# Nanobody variants against a Sphingobacterium DUF3127 protein

The target was a DUF3127 domain-containing protein from Sphingobacterium. Its binding site comprised several strands and the adjoining loops, with nonpolar side chains set among charged ones.

Target sequence: MATTSFKGIVEKTEISNYGEGEKAGKRQSIVVMVPGWTDSYGEKKGPDEKFQIDQFNDNIEKNPITTSDIGRKIDVEVYLKGREFDRNDGGKGYAVGLNIKSFKLGDRLYDAPEVEEDDLPF

Starting nanobody (VHH): QWQLVESGGGLVQAGGSLRLSCTASGFSVSGVAMGWYRQTAGNEREWVAFINGFDSTTYADSVKGRFTISRDNAKNTVYLQMNSLKPEDTAVYYCAADDWRDISSDHYWGQGTPVTVSS

Here is the predicted structure of the unmutated complex.
């Protein structure tokens, strides 16, 4: 099973529902920001990059990570989940999902921002 | 060995401006996360601003629109430009550095530079 690891900072997390009936479930999407940097020669090593990683159903509670963890360093290992789909033009498309295998949280680089009531989902 | 030295603090009238500097030695400011914190007597340090990489900055709500964090890689220095200062901005201001690649590291702190905003 294909896996990879990377480091970054927890920027966002959101839990959503998917499916209906017996196929219904929960998905937690977490955005990990990987900072861009400048090397010792002054060369930029690219912009900040943001990656969505996901965990599903019972794993959300088994591996707890919440909005209180926004701003913390993270070291994450993910499964690379490949998907094939039909495009409207009759060809095939291919996508990859990053599903959480394991993670470790480190120290906080900044405090979690306050969540204003008008930003809450209802 | 990492060291941070803050400067630029002082006494200023309300509505005025100051620019704080934080000069690093032992590492490049371009390779780590940098931030500013402040502390008033009897209180814990309060986060003020954060600069991460070369594209993103984040600010505490109490300073948004008034303070600007920036970085000068050639001078290995991070700045906090403080405009429209208010008496409640009176504090000791601390610079912090963190190597975000080292999951187990803590912040490195400077000694602080005092800022007093008179009414």
């Amino acid at each position: 099973m294909a896996t990879t690891s990377f480091k970054g900072i927890v920027e966002k997390t959101e839990i959503s529902n998917y499916g209906e009936g017996e196929k219904a479930g929960k998905r937690q999407s977490i955005v990990v920001m990987v900072p861009g940097w400048t090397d010792s020669y002054g060369e930029k090593k690219g912009p900040d990059e943001k990656f969505q990683i996901d965990q599903f159903n019972d794993n959300i509670e088994k591996n707890p990570i919440t909005t209180s963890d926004i701003g913390r360093k993270i070291d994450v290992e993910v499964y690379l989940k490949g998907r094939e789909f039909d495009r409207n033009d009759g060809g095939k498309g291919y996508a990859v999902g990053l599903n959480i295998k394991s993670f470790k949280l480190g120290d906080r680089l900044y405090d979690a921002p306050e969540v204003e009531e008008d930003d809450l989902p209802f | 060995q990492w060291q941070l030295v803050e400067s630029g603090g002082g006494l200023v009238q309300a509505g005025g401006s100051l620019r704080l500097s934080c000069t690093a030695s032992g590492f490049s400011v371009s390779g780590v996360a940098m931030g500013w914190y402040r502390q008033t007597a009897g209180n814990e340090r309060e986060w003020v601003a954060f600069i991460n990489g070369f594209d993103s900055t984040t600010y505490a709500d109490s300073v948004k629109g008034r303070f600007t964090i920036s970085r000068d890689n050639a001078k290995n220095t991070v700045y906090l430009q403080m405009n429209s200062l208010k008496p409640e901005d009176t504090a000791v201001y601390y610079c912090a550095a963190d190597d975000w690649r080292d999951i187990s590291s803590d912040h490195y702190w400077g000694q602080g530079t005092p800022v007093t905003v008179s009414s």

All structures and binding effects were computed, not measured, and may be mistaken. Numbering is sequential along each chain. Each mutant was made from and compared with the template, the best design at that point.

## The CDR1 and CDR3 contacts

S30F, in CDR1, was predicted to diminish binding. Ser30 had rested against target Thr38, where a phenyl ring may not fit, although the mutant could not be placed reliably enough to tell.

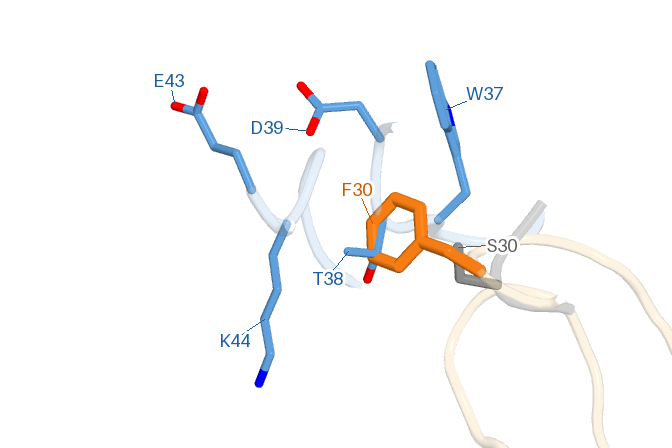
S30F overlaid on the template pose near target Trp37, Thr38 and Asp39, with the old side chain gray, the new one orange and target residues blue. These views use one predicted model apiece and draw its polar contacts as dashes; the text follows the consensus of the predictions, so the two can differ.

The CDR3 edit H107F was predicted to be deleterious. His107 had hydrogen-bonded to the backbone of target Arg108 and lain against Leu109. Phenylalanine keeps a ring but cannot form that bond, and the resulting pose was uncertain.

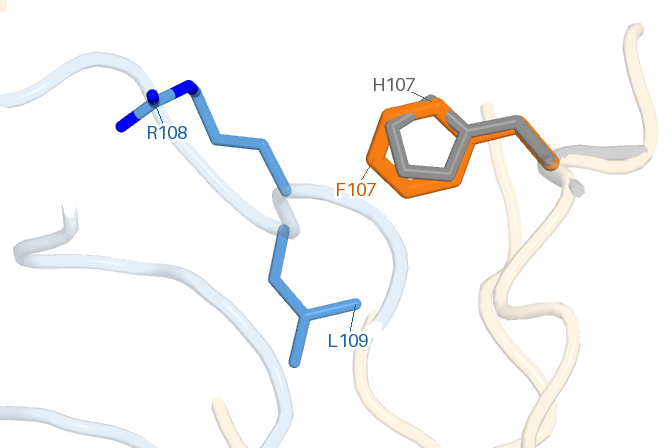
H107F overlaid on the template pose beside target Arg108 and Leu109.

With H107L, predicted binding was weaker, and no dependable complex emerged. Leucine could in principle suit target Leu109, so the result suggested that nonpolar contact does not replace the histidine's hydrogen bond.

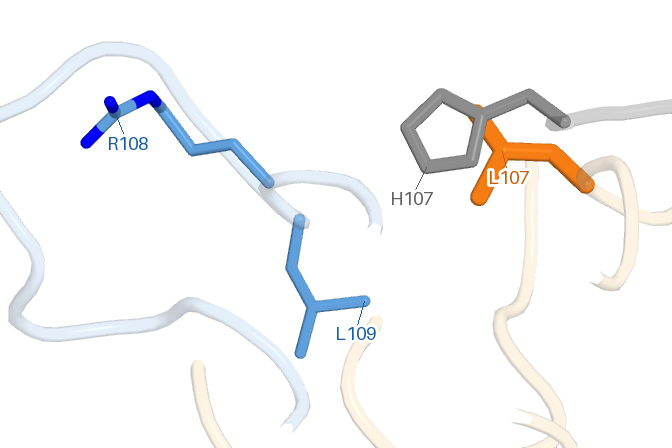
H107L beside target Arg108 and Leu109.

R101H was expected to reduce affinity, leaving the starting design as the template. Arg101 had leaned on target Trp37 and made a backbone hydrogen bond with Lys7. The shorter imidazole may have disturbed this arrangement, but the mutant's placement was unresolved.

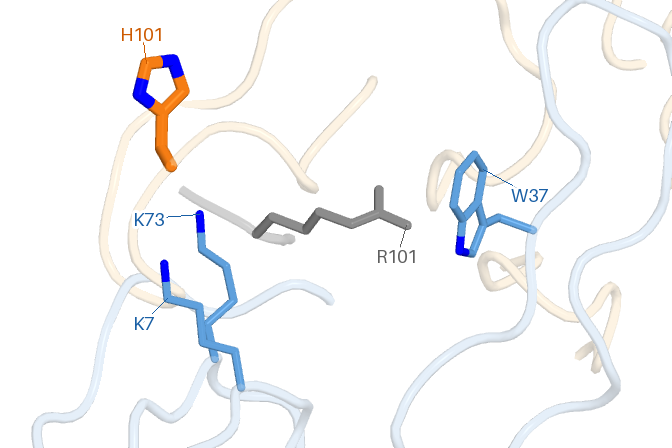
R101H overlaid on the template pose near target Lys7, Trp37 and Lys73.

## CDR2 and the target loop around Asp48

F54T was predicted to boost binding and was carried forward. Phe54 had lain across target Gly36, Lys44, Gly46 and Pro47. Threonine kept the Gly36 contact and both touched and hydrogen-bonded to Asp48, suggesting that this polar, glycine-rich loop suits a small hydroxyl-bearing residue better than an aromatic ring.

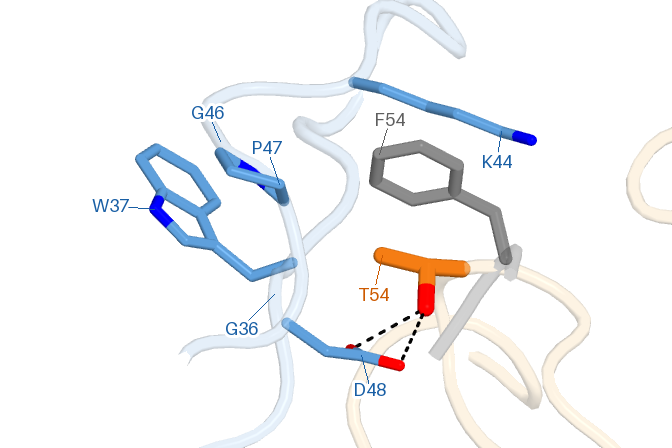
F54T with target Gly36, Lys44, Gly46, Pro47 and Asp48.

## Contacts with target Pro35 and the Lys104 to Leu109 segment

H107W was predicted to be severely damaging relative to the Thr54 template, and its binding mode was undefined. Tryptophan can donate a hydrogen bond, but its larger ring probably could not reproduce the fit of histidine against target Leu109 and the Arg108 backbone.

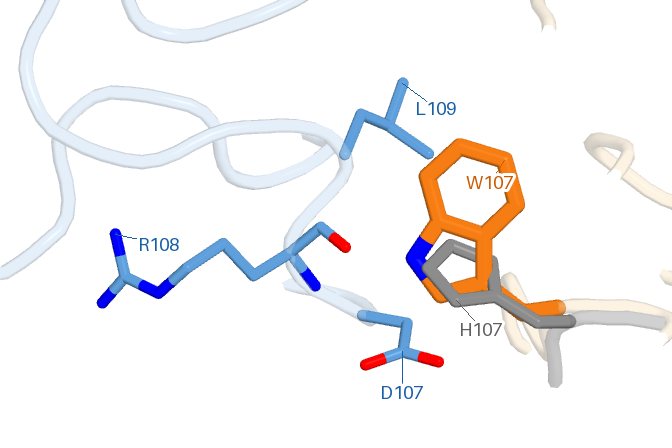
H107W overlaid on the template pose beside target Asp107, Arg108 and Leu109.

For N52F, in CDR2, predicted binding was much weaker. In this template, Asn52 touched target Pro35 and hydrogen-bonded to Asp48. No credible pose was obtained, so crowding by the phenyl ring remained an inference.

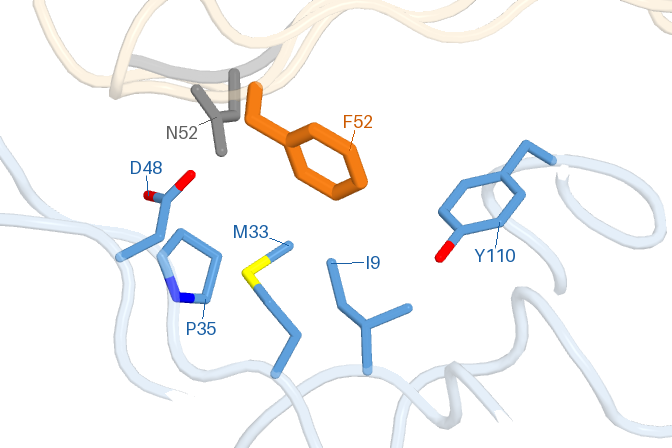
N52F overlaid on the template pose near target Ile9, Met33, Pro35 and Asp48.

H107F, now made on the Thr54 template, was expected to reduce affinity sharply. The mutant again lacked a reliable pose, consistent with a continuing need for the bond to the target Arg108 backbone.

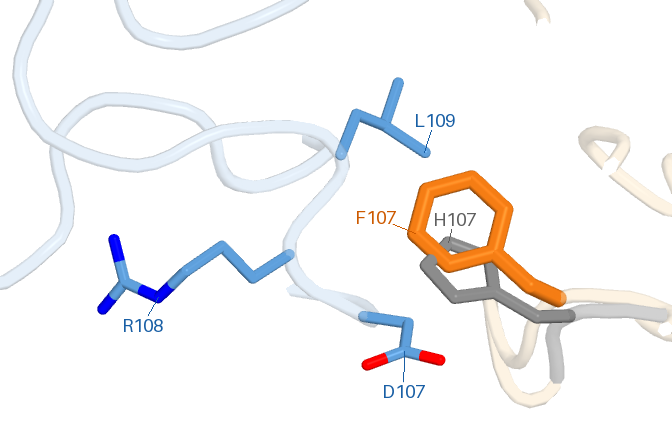
H107F overlaid on the template pose beside target Asp107, Arg108 and Leu109.

I103Y was predicted to diminish binding greatly. Ile103 of CDR3 had nestled against the target strands at Lys73, Ile74, Asp75, Lys104, Leu105 and Gly106. A long, rigid tyrosine may not match a surface that suits a compact branched group, though the mutant's position was uncertain.

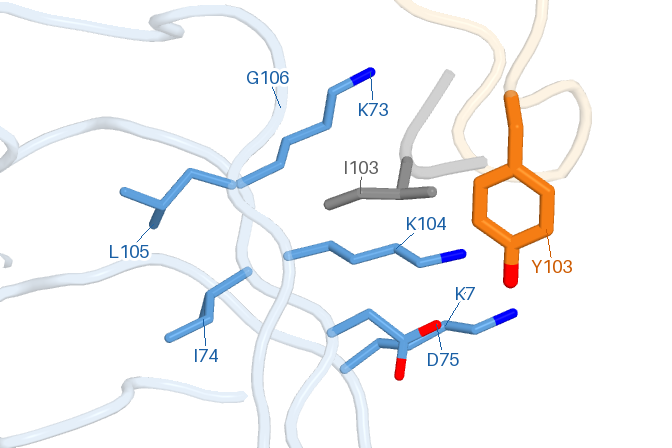
I103Y overlaid on the template pose near target Lys73 to Asp75 and Lys104 to Gly106.

## CDR2 near target Glu11 and Pro35

T58R was expected to enhance affinity and joined F54T in the template. Thr58 had simply touched target Tyr110. Arginine retained that contact, hydrogen-bonded to the tyrosine and formed a salt bridge with target Glu11. Its reach and positive charge plausibly outweighed the loss of contact between binder Asp61 and target Glu114.

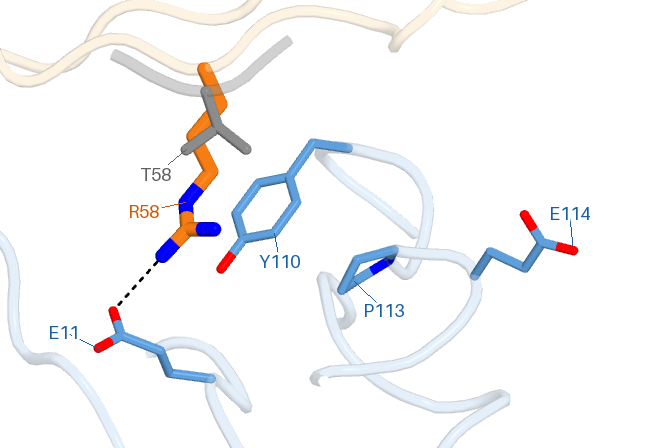
T58R with target Glu11, Tyr110 and Glu114.

N52K was predicted to be deleterious. Lysine gave up the asparagine's hydrogen bond to target Asp48 and lay against Ile9 and Met33. Hydrogen bonds appeared elsewhere, from binder Tyr37 to the target Leu109 backbone and from the binder Thr54 backbone to target Asp48. Placing a charge beside nonpolar residues may have cost more than these supplied.

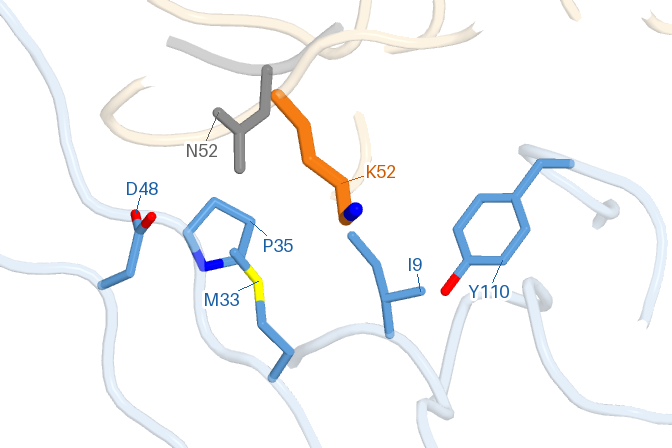
N52K with target Ile9, Met33, Pro35 and Asp48.

N52V was predicted to be advantageous, and this mutant became the template. Valine also gave up the bond to target Asp48, resting instead on Pro35. The backbones of binder Thr54 and Asp55 now bonded to Asp48, and Asp55 formed a salt bridge with target Lys44. Meanwhile, Thr54 lost its packing against Asp48, and binder Arg58 lost its hydrogen bond to target Tyr110. Taken with the phenylalanine and lysine results, this suggested that a small nonpolar residue lets CDR2 settle against the target loop.

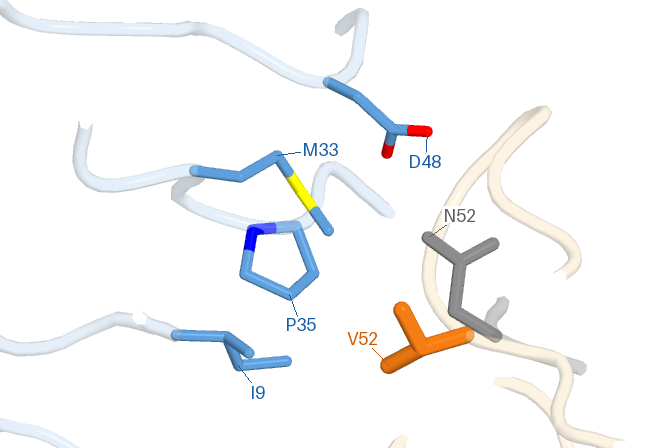
N52V with target Ile9, Met33, Pro35 and Asp48.

## CDR3 along the target strands

With I103R, predicted binding was weaker. Arginine formed a salt bridge with target Asp75 and a main-chain hydrogen bond with Asp107, but lost contact with Lys73 and Ile74 and approached the positively charged Lys104. Elsewhere, binder Tyr37 gained a bond to the target Leu109 backbone, while binder Asp98 no longer packed against target Lys73 or sat close to Asp107. Lost packing and charge repulsion probably outweighed the gains.

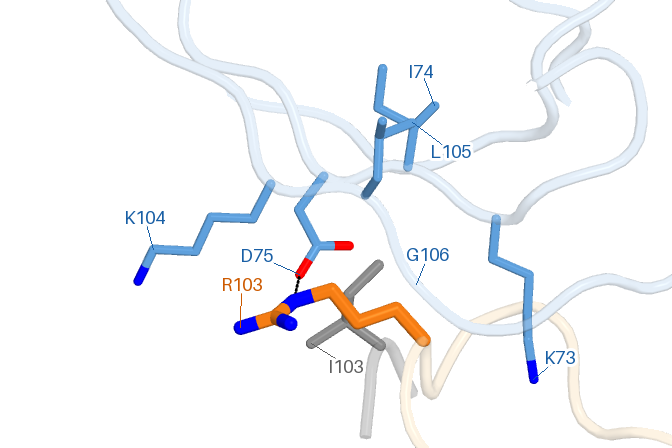
I103R with target Lys73 to Asp75 and Lys104 to Gly106.

D99N was predicted to be neutral and was not retained. Both aspartate and asparagine only grazed target Lys73, so the negative charge apparently contributed little.

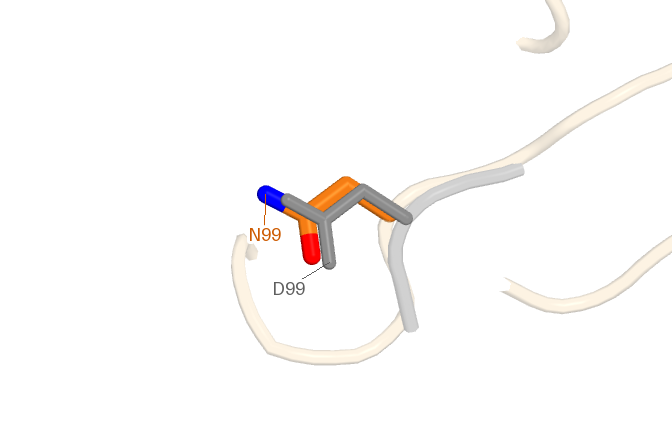
D99N, with no target residue close enough to be drawn.

R101N was predicted to be tolerated without benefit, and the template stood. Arg101 had made a backbone hydrogen bond with target Lys7, which asparagine only brushed. Binder Asp99 gained a backbone bond to target Lys73, and binder Trp100 reached target Ile9, perhaps in compensation. Arg101 no longer leaned on target Trp37 in this template, which may partly explain the contrast with R101H.

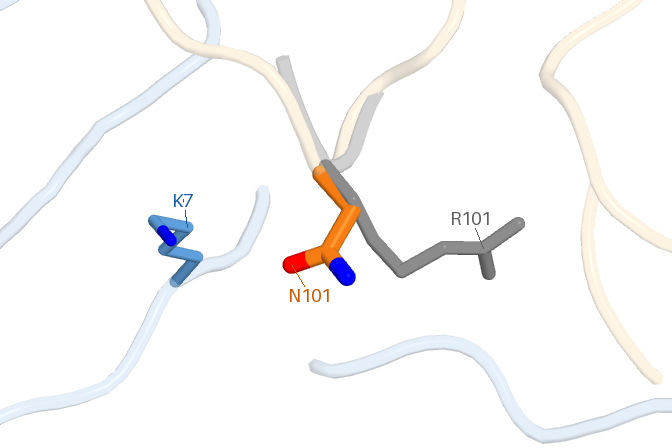
R101N beside target Lys7.

## The whole interface

The best design carried N52V, F54T and T58R. Its predicted binding was much stronger than that of the starting nanobody, and its interface was modelled with confidence.

Final sequence: QWQLVESGGGLVQAGGSLRLSCTASGFSVSGVAMGWYRQTAGNEREWVAFIVGTDSTRYADSVKGRFTISRDNAKNTVYLQMNSLKPEDTAVYYCAADDWRDISSDHYWGQGTPVTVSS

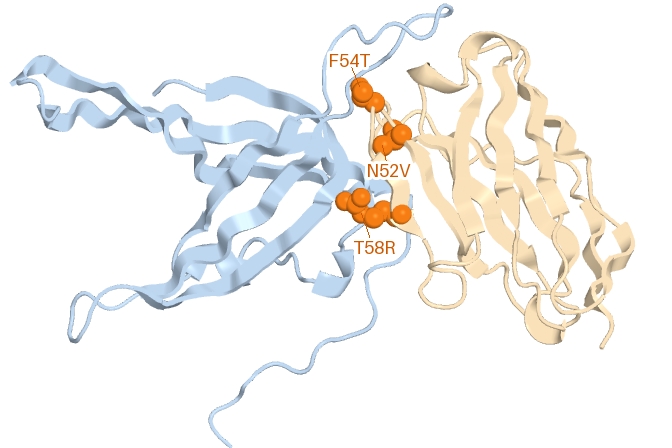
The final complex, with the target pale blue, the binder pale orange and the side chains changed by N52V, F54T and T58R as orange spheres.

In CDR3, the predictions favored a branched aliphatic residue at position 103 against the target strands, and histidine at 107 bonded to the target Arg108 backbone. Binder Asp98, Trp100, Asp102 and Ser105 surrounded target Lys73, while binder Ala33, Trp47 and Phe50 covered target Leu109 to Asp111, although none of these positions was varied. Positions 99 and 101 each accepted asparagine.

In CDR2, the predictions favored a small nonpolar residue at 52 against target Pro35, a small polar one at 54 near target Asp48, and arginine at 58 reaching target Glu11. They disfavored bulky aromatic residues at binder positions 30, 52 and 103, positive charge at 52 or 103, histidine at 101 in the starting design, and every tested replacement of His107.